Interviewer: The target is arsenate reductase from Gammaproteobacteria, with this sequence: MSVEIYHNPRCSKSRATLALLEENGVTPDIRLYLENPPTEAQLADVISQLGITPRELLRKGEAEYKENNLNDDSLSDQQIIALMVQFPRLIERPIVITNGKARIGRPPEAVLEIL

The starting binder is a nanobody: QVQLQESGGGLVQPGSSLRLSCAASGFKFLGPFMHWVRQAPGKGPEWVSSISGLGLITNYATSVKGRFSISRDNPSKTLYLQMNSLRPEDSAVYYCARDDLRDDSDEEDYFGYRGQGTQVTVSS

Structure prediction before any mutation:
Amino acid sequence: MSVEIYHNPRCSKSRATLALLEENGVTPDIRLYLENPPTEAQLADVISQLGITPRELLRKGEAEYKENNLNDDSLSDQQIIALMVQFPRLIERPIVITNGKARIGRPPEAVLEIL
Amino acid sequence: QVQLQESGGGLVQPGSSLRLSCAASGFKFLGPFMHWVRQAPGKGPEWVSSISGLGLITNYATSVKGRFSISRDNPSKTLYLQMNSLRPEDSAVYYCARDDLRDDSDEEDYFGYRGQGTQVTVSS
């Protein structure tokens, strides 16, 4: 029923995913997560719906990844989630969420699987 | 050839309204997302607003939400930005851009082809 997208307007794949949602008759709720990050509980739920570990959602090319020593395998899932909320550039995007399911729009077409 | 021509800028006082227009030619207007991006002197480009091809999906930067309204008129191939309650921090050159959906996760400041821009100056 409702669809949410964690959207970065500067990201071409995020914009392509949003365009694909419109082509499929979907008008999502848009979260500009860089300015309005999720809570830790919200992000934990999203990661569970994605079916991945928190570490798998990390953008490894961001300065914050190295600055916070995120390659350290001893970091707990909760610590990684907290860091992604504190530094939301670390969150891979876009994320489309609907009906208890989530997909990363990489490629954008992957989100069609949960609509 | 793609052309985008922005107009409607000017010098206004704080609290004023302006309506920017962007006339488009050289591409199928009814398809791509269109954007407004602004750039103040000495700063990088700032995304302002986007609208989908059918106009059903709009979004806005937090700094302008509630004050600015994006719209498009597909038959006349024109994009608009209604700017209300203008503030000095809104002063910038405003560009419209046609998204080409280029797969480029490394270029966060690229919104596709853009025009020459129109200057908006908000000064008391």

Where does it sit?

Designer: Against a target helix carrying R15, L18, A19 and E22, and neighbouring loops including P9 and R10. All structures and binding outcomes here are computed predictions, not measurements. Numbering runs sequentially along each chain, not by an antibody scheme.

Interviewer: The binder's S52, in CDR2, touches and hydrogen-bonds to target E22. What is your verdict on S52D?

Designer: Very unfavourable; predicted binding falls sharply. No reliable pose emerges, plausibly because aspartate repels E22. The starting design remains the current lead.

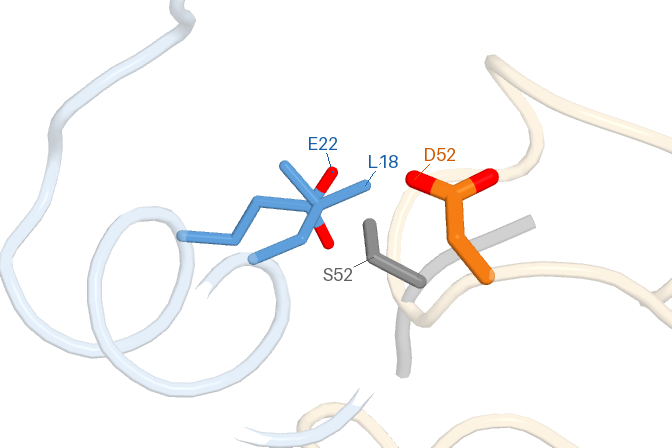
S52D is shown with the old side chain gray, the new one orange, and target L18 and E22 blue. Throughout, dashed lines are the polar contacts of just the one model drawn; the text goes by what most predictions agree on, which may be fewer bonds.

Interviewer: Binder N59 rests on target I30, while E108 hydrogen-bonds to target N8, touches R10 and salt-bridges R89. How does N59M+E108W compare with the current lead?

Designer: It is predicted to underperform. M59 adds target H7 and L18, but W108 only packs against R10 and R89. Losing the polar bonds may outweigh the added packing.

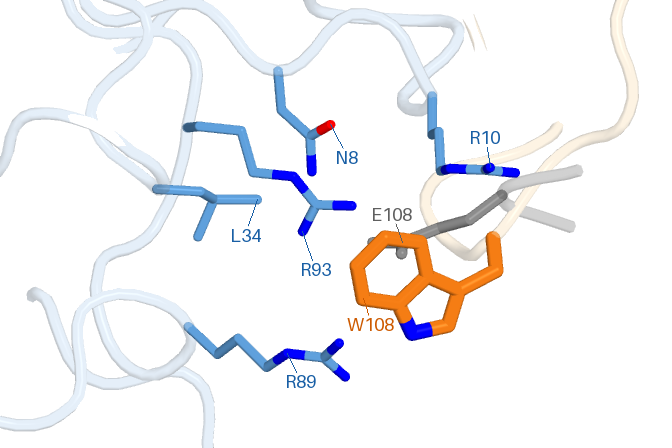
E108W is shown with target N8, R10 and R89.

Interviewer: Binder F33 contacts target L18 and A19, I57 spans target L18, E22, T27 and P28, and Y110 has no consistent partner. Would binding suffer with F33M+I57T+Y110V?

Designer: Yes, predicted binding suffers. M33 keeps its partners and V110 gains a backbone hydrogen bond with target R15, but T57 retains only L18. That thinner packing may contribute.

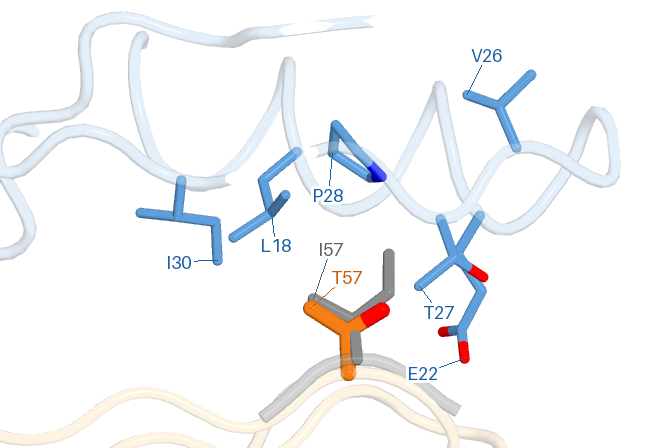
I57T is shown with target L18, E22, T27 and P28.

Interviewer: Binder G55 only grazes target E22. Is G55H worse than the current lead?

Designer: Yes, it is predicted to be worse. H55 also just grazes E22, and binder I57 loses target T27, though CDR3 gains backbone bonds. Perhaps this turn needs glycine's flexibility.

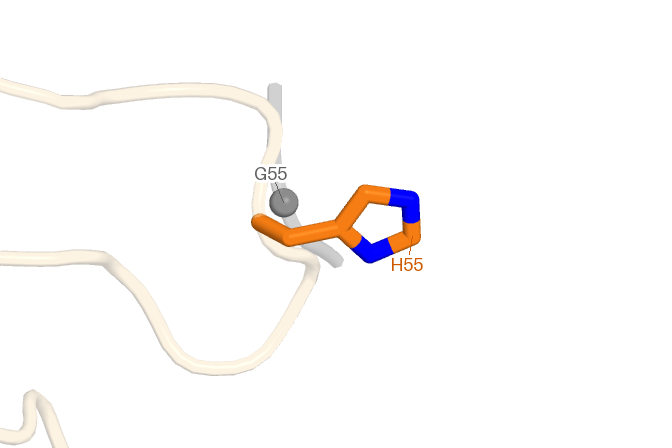
G55H is shown with no target residue close enough to draw.

Interviewer: Does S52R+I57V improve or worsen binding? It replaces the serine bonded to target E22 and the isoleucine lying across L18, E22, T27 and P28.

Designer: It greatly worsens predicted binding, leaving no dependable pose. Arginine's charge should suit E22, so its bulk may be the problem, though I57V could contribute.

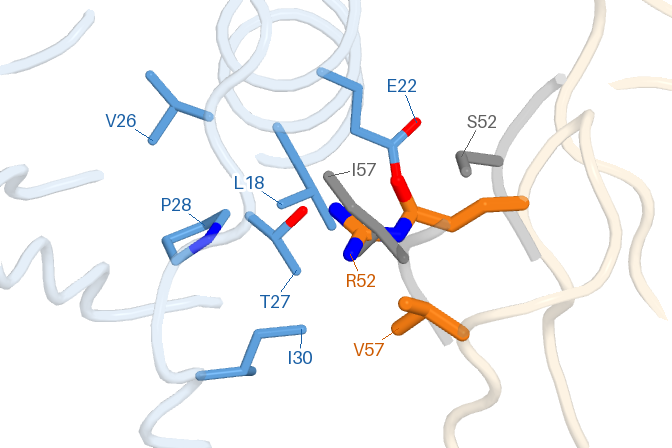
S52R+I57V is shown with target L18, E22, T27 and P28.

Interviewer: Binder G53 brushes target E22, and Y110 makes no lasting contact. How does G53R+Y110E rank against the current lead?

Designer: It appears stronger in the predictions and becomes the current lead. Neither new side chain gains a firm contact, but binder F33 now packs against target R15, and L56 against E22. Longer-range attraction, R53 toward the target's acids and E110 toward its arginines, may help.

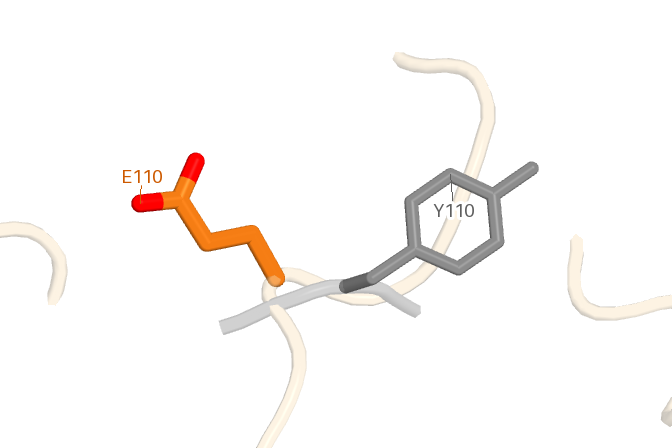
Y110E is shown with no target residue within drawing range.

Interviewer: Binder S52 bonds to target E22, N59 touches I30, and E108 engages N8, R10 and R89. What is your verdict on S52F+N59S+E108D?

Designer: Strongly unfavourable for predicted binding. D108 still forms salt bridges, but S59 loses I30. F52 presses on target A19 and E22, while binder L54 and L56 lose their backbone bonds to E22, suggesting that the ring displaces the loop.

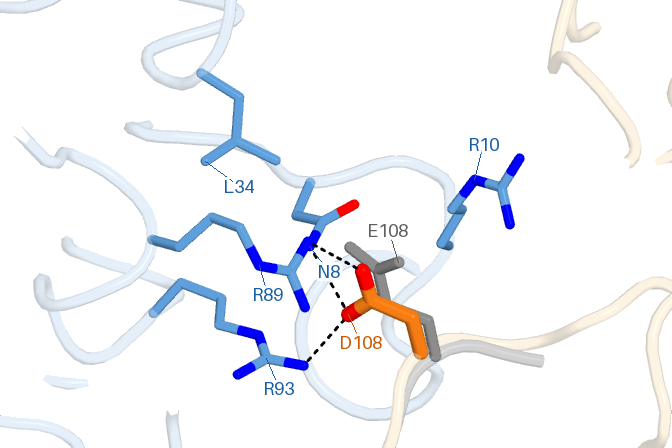
E108D is shown with target N8, R10, R89 and R93.

Interviewer: How would you evaluate S52G, which removes the hydroxyl bonded to target E22?

Designer: It is predicted to outperform the current lead, and replaces it. G52 hardly meets E22, but binder R53 and I57 gain backbone hydrogen bonds to it. Removing the side chain probably lets the loop close around the glutamate.

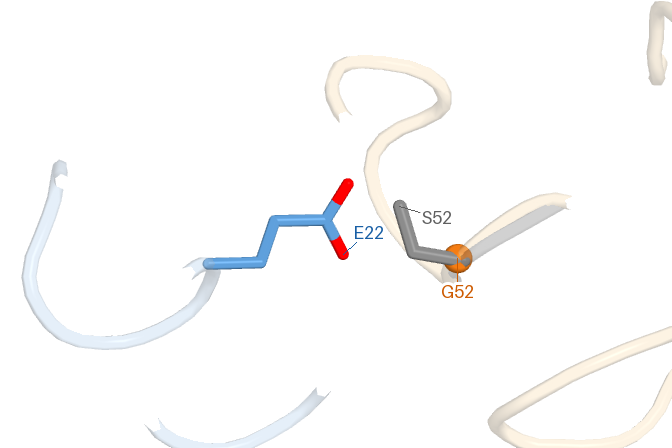
S52G is shown with target E22.

Interviewer: Binder F33 covers target R15, L18 and A19, and L101 covers R15 and A16. Would binding suffer with F33Y+L101T?

Designer: Yes, predicted binding suffers badly. Y33 hydrogen-bonds to target E22, while binder L54 and G55 lose their backbone bonds to it. Both edited residues also lose R15. Competition for E22 and reduced packing are both plausible causes.

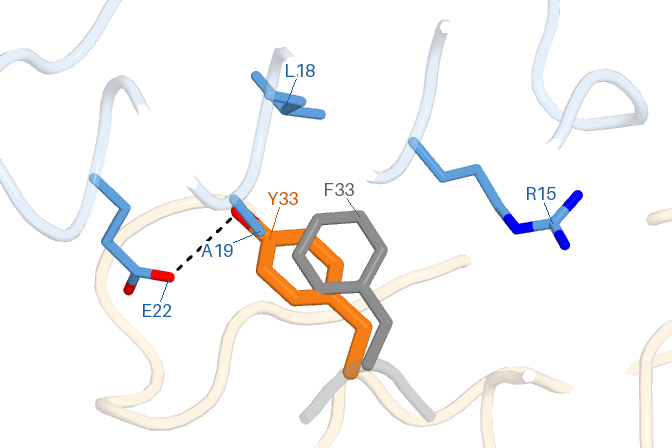
F33Y is shown with target R15, L18, A19 and E22.

Interviewer: Binder L56 touches target E22 and makes a backbone bond to it, while F33 covers R15, L18 and A19. Is F33L+L56R worse?

Designer: No, it is predicted to be about equivalent, so the current lead stays. L33 keeps R15 and A19, and R56 keeps both E22 interactions, probably because a backbone bond can survive a change of side chain.

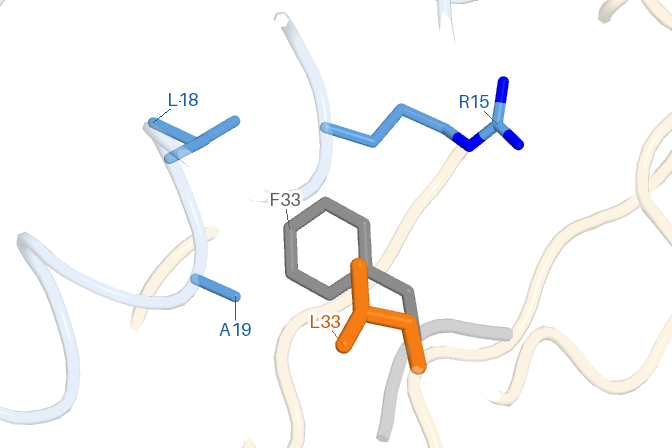
F33L is shown with target R15, L18 and A19.

Interviewer: Binder P32, in CDR1, has no regular target contact. Does P32F improve or worsen binding?

Designer: Neither; it looks neutral in the predictions and is not kept. F32 finds no partner either. Binder R53 gains a salt bridge to target E22 while L54 and G55 lose backbone bonds there, changes that may cancel.

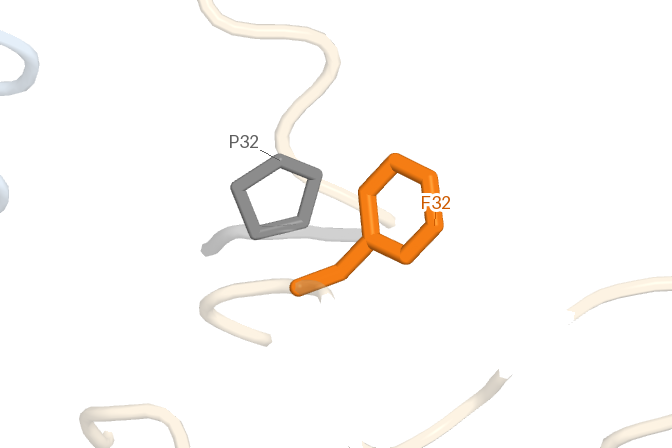
P32F is shown with no target residue near enough to draw.

Interviewer: Binder D103, in CDR3, touches target S12 and makes a backbone bond with it. Which ranks higher, D103S or the current lead?

Designer: Neither; their predicted binding is similar, and the edit is left out. S103 keeps the backbone bond and adds another hydrogen bond to S12, suggesting that the charge is dispensable.

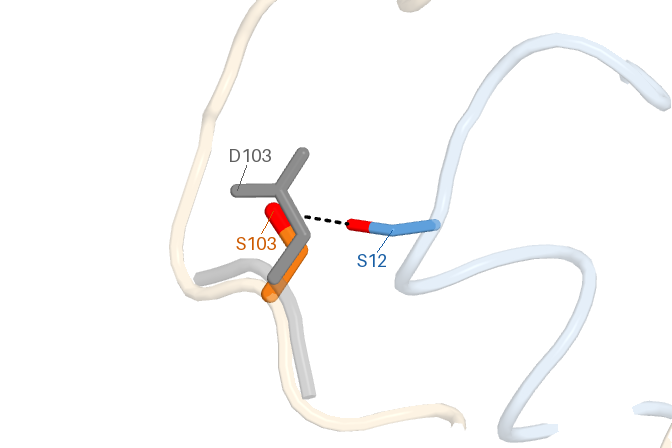
D103S is shown with target S12.

Interviewer: Binder D99 packs against and salt-bridges target R15, while S105 skims S12 and K13. What is your verdict on D99T+S105D?

Designer: Very unfavourable; predicted binding drops steeply. D105 remains peripheral, T99 scarcely reaches R15, and binder L101 loses R15 too. The missing salt bridge is the likeliest cause, though the edits are not separated.

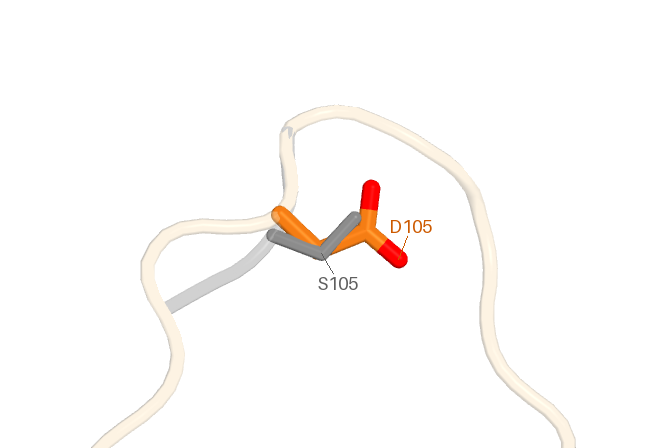
S105D is shown with no target residue within drawing range.

Interviewer: Binder G52 grazes target E22, while L54 and L56 touch it and make backbone bonds to it. How does G52R+L54F+L56Y compare?

Designer: It is predicted to underperform by a wide margin, with no trustworthy pose. Crowding at position 52 would fit the earlier designs, but the two new rings could also interfere.

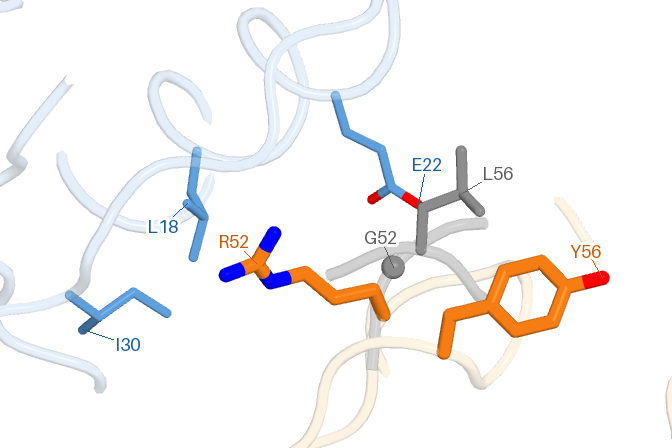
G52R+L56Y is shown with target L18, E22 and I30.

Interviewer: Binder D109 pairs backbones with target R10 and salt-bridges R15, and F111 lies against P9, R10 and R15. Would binding suffer with D109L+F111H?

Designer: Yes, it is expected to suffer. L109 merely touches R15, and H111 holds no stable contact. The design probably misses both the charge pairing and the phenylalanine's packing.

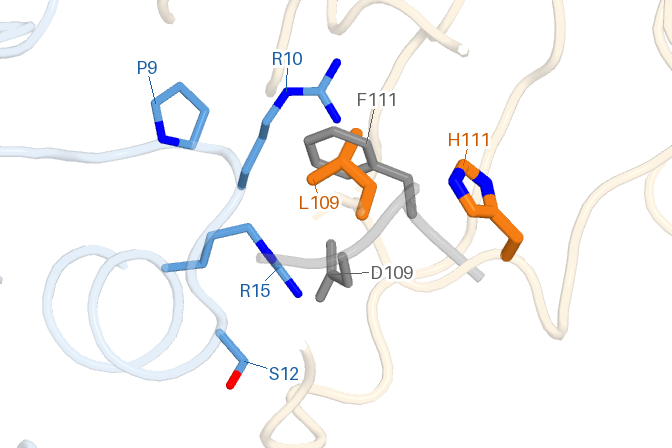
D109L+F111H is shown with target P9, R10, S12 and R15.

Interviewer: Binder G52 brushes target E22, and L101 rests on R15 and A16. Is G52S+L101V worse than the current lead?

Designer: Yes, far worse by prediction. S52 regains its hydrogen bond to E22, but binder R53, L54 and G55 lose their backbone bonds there. V101 loses both partners, probably because valine is too short. Either edit could contribute.

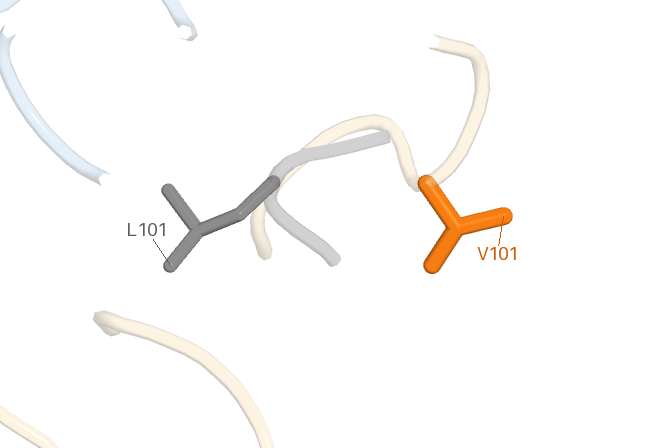
L101V is shown with the old binder laid onto the new pose and no target residue close enough to draw.

Interviewer: Does F33L+L54K+L101F improve or worsen binding? Binder F33 contacts target R15, L18 and A19, L54 holds E22, and L101 contacts R15 and A16.

Designer: Neither; predicted binding is about level, and the current lead stays. L33 gives up target L18, K54 keeps E22 and adds E23, and F101 adds A19. The gains may offset the loss.

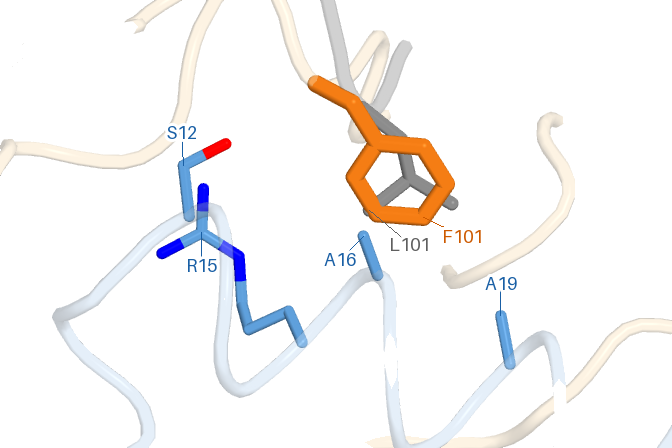
L101F is shown with target S12, R15, A16 and A19.

Interviewer: Binder P32 lacks a steady partner, while L54 and D103 make packing contacts and backbone bonds with target E22 and S12, respectively. How does P32F+L54N+D103S rank?

Designer: It is predicted to bind more strongly and becomes the current lead. F32 and S103 have no lasting contacts, and N54 only grazes E22. Several backbone bonds to E22 disappear, but binder F33 and R53 now pack against it, and R53 adds a salt bridge. P32F and D103S are each neutral alone, which points to L54N or the combination. The contacts do not clearly explain the gain.

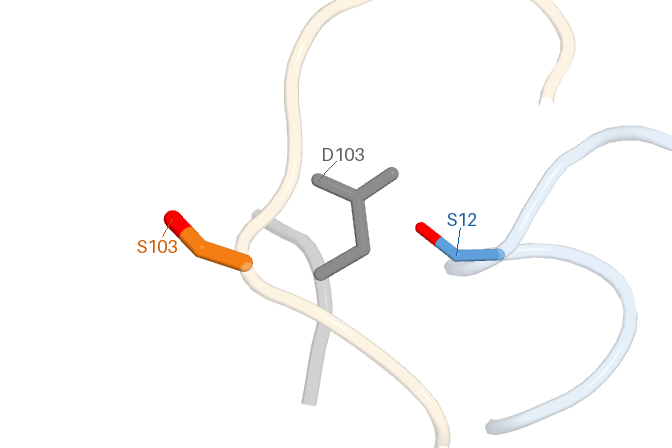
D103S is shown with target S12.

Interviewer: Binder N54 grazes target E22, while E108 hydrogen-bonds to N8 and salt-bridges R10 and R89. What is your verdict on N54R+E108T?

Designer: Unfavourable; predicted binding goes down. R54 and T108 make backbone bonds with E22 and R10, respectively, and binder E107 takes over the salt bridges. But binder D109 loses its bonds to target R10 and R15, so the compensation seems incomplete.

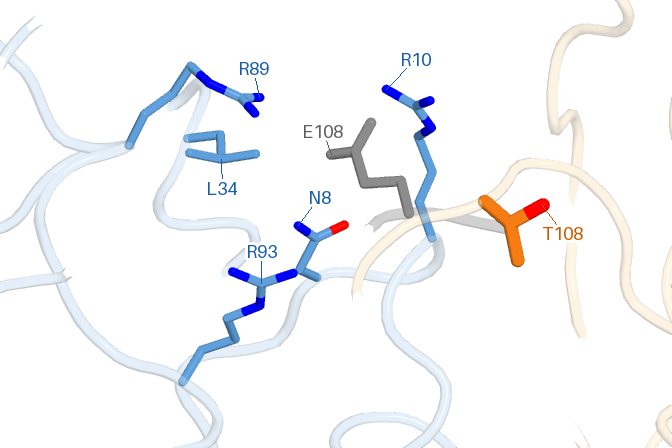
E108T is shown with target N8, R10 and R89.

Interviewer: Which design is best overall?

Designer: The one carrying P32F+S52G+G53R+L54N+D103S+Y110E. It is predicted to be far better than the start, with a confidently modelled interface. Its sequence is: QVQLQESGGGLVQPGSSLRLSCAASGFKFLGFFMHWVRQAPGKGPEWVSSIGRNGLITNYATSVKGRFSISRDNPSKTLYLQMNSLRPEDSAVYYCARDDLRSDSDEEDEFGYRGQGTQVTVSS

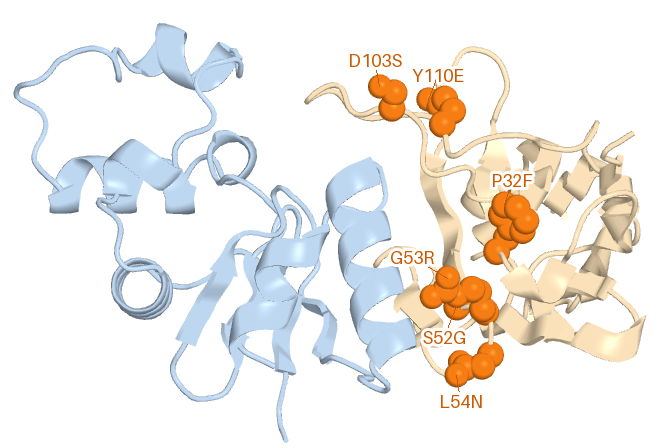
The final complex is shown with the target pale blue, the binder pale orange, and side chains that differ from the start as orange spheres.

Interviewer: What does this target want from a binder?

Designer: The predictions favour an acidic CDR3 facing the target's arginines: binder D99 and D109 pair with R15, E108 with R10 and R89, E110 with R10, and D106 with R106.

They also favour sizeable hydrophobic side chains at binder positions 33, 57, 101 and 111, against the helix and its flanking loops. Leucine and phenylalanine both appear tolerated at 33 and 101. Alongside, binder W47 rests on target P9 and L32, N59 touches I30, and T62 hydrogen-bonds to E35.

Around target E22, they favour a CDR2 that leaves room, with glycine at 52 and 55. The best design also has arginine at 53, pairing with target E22 and E23.

They argue against acidic or bulky residues at binder position 52, shorter side chains at 57 or 101, and removing the acids at 99, 108 or 109. Most of those warnings come from combined edits, so the preferences for glycine at 52 and 55 have the most direct support.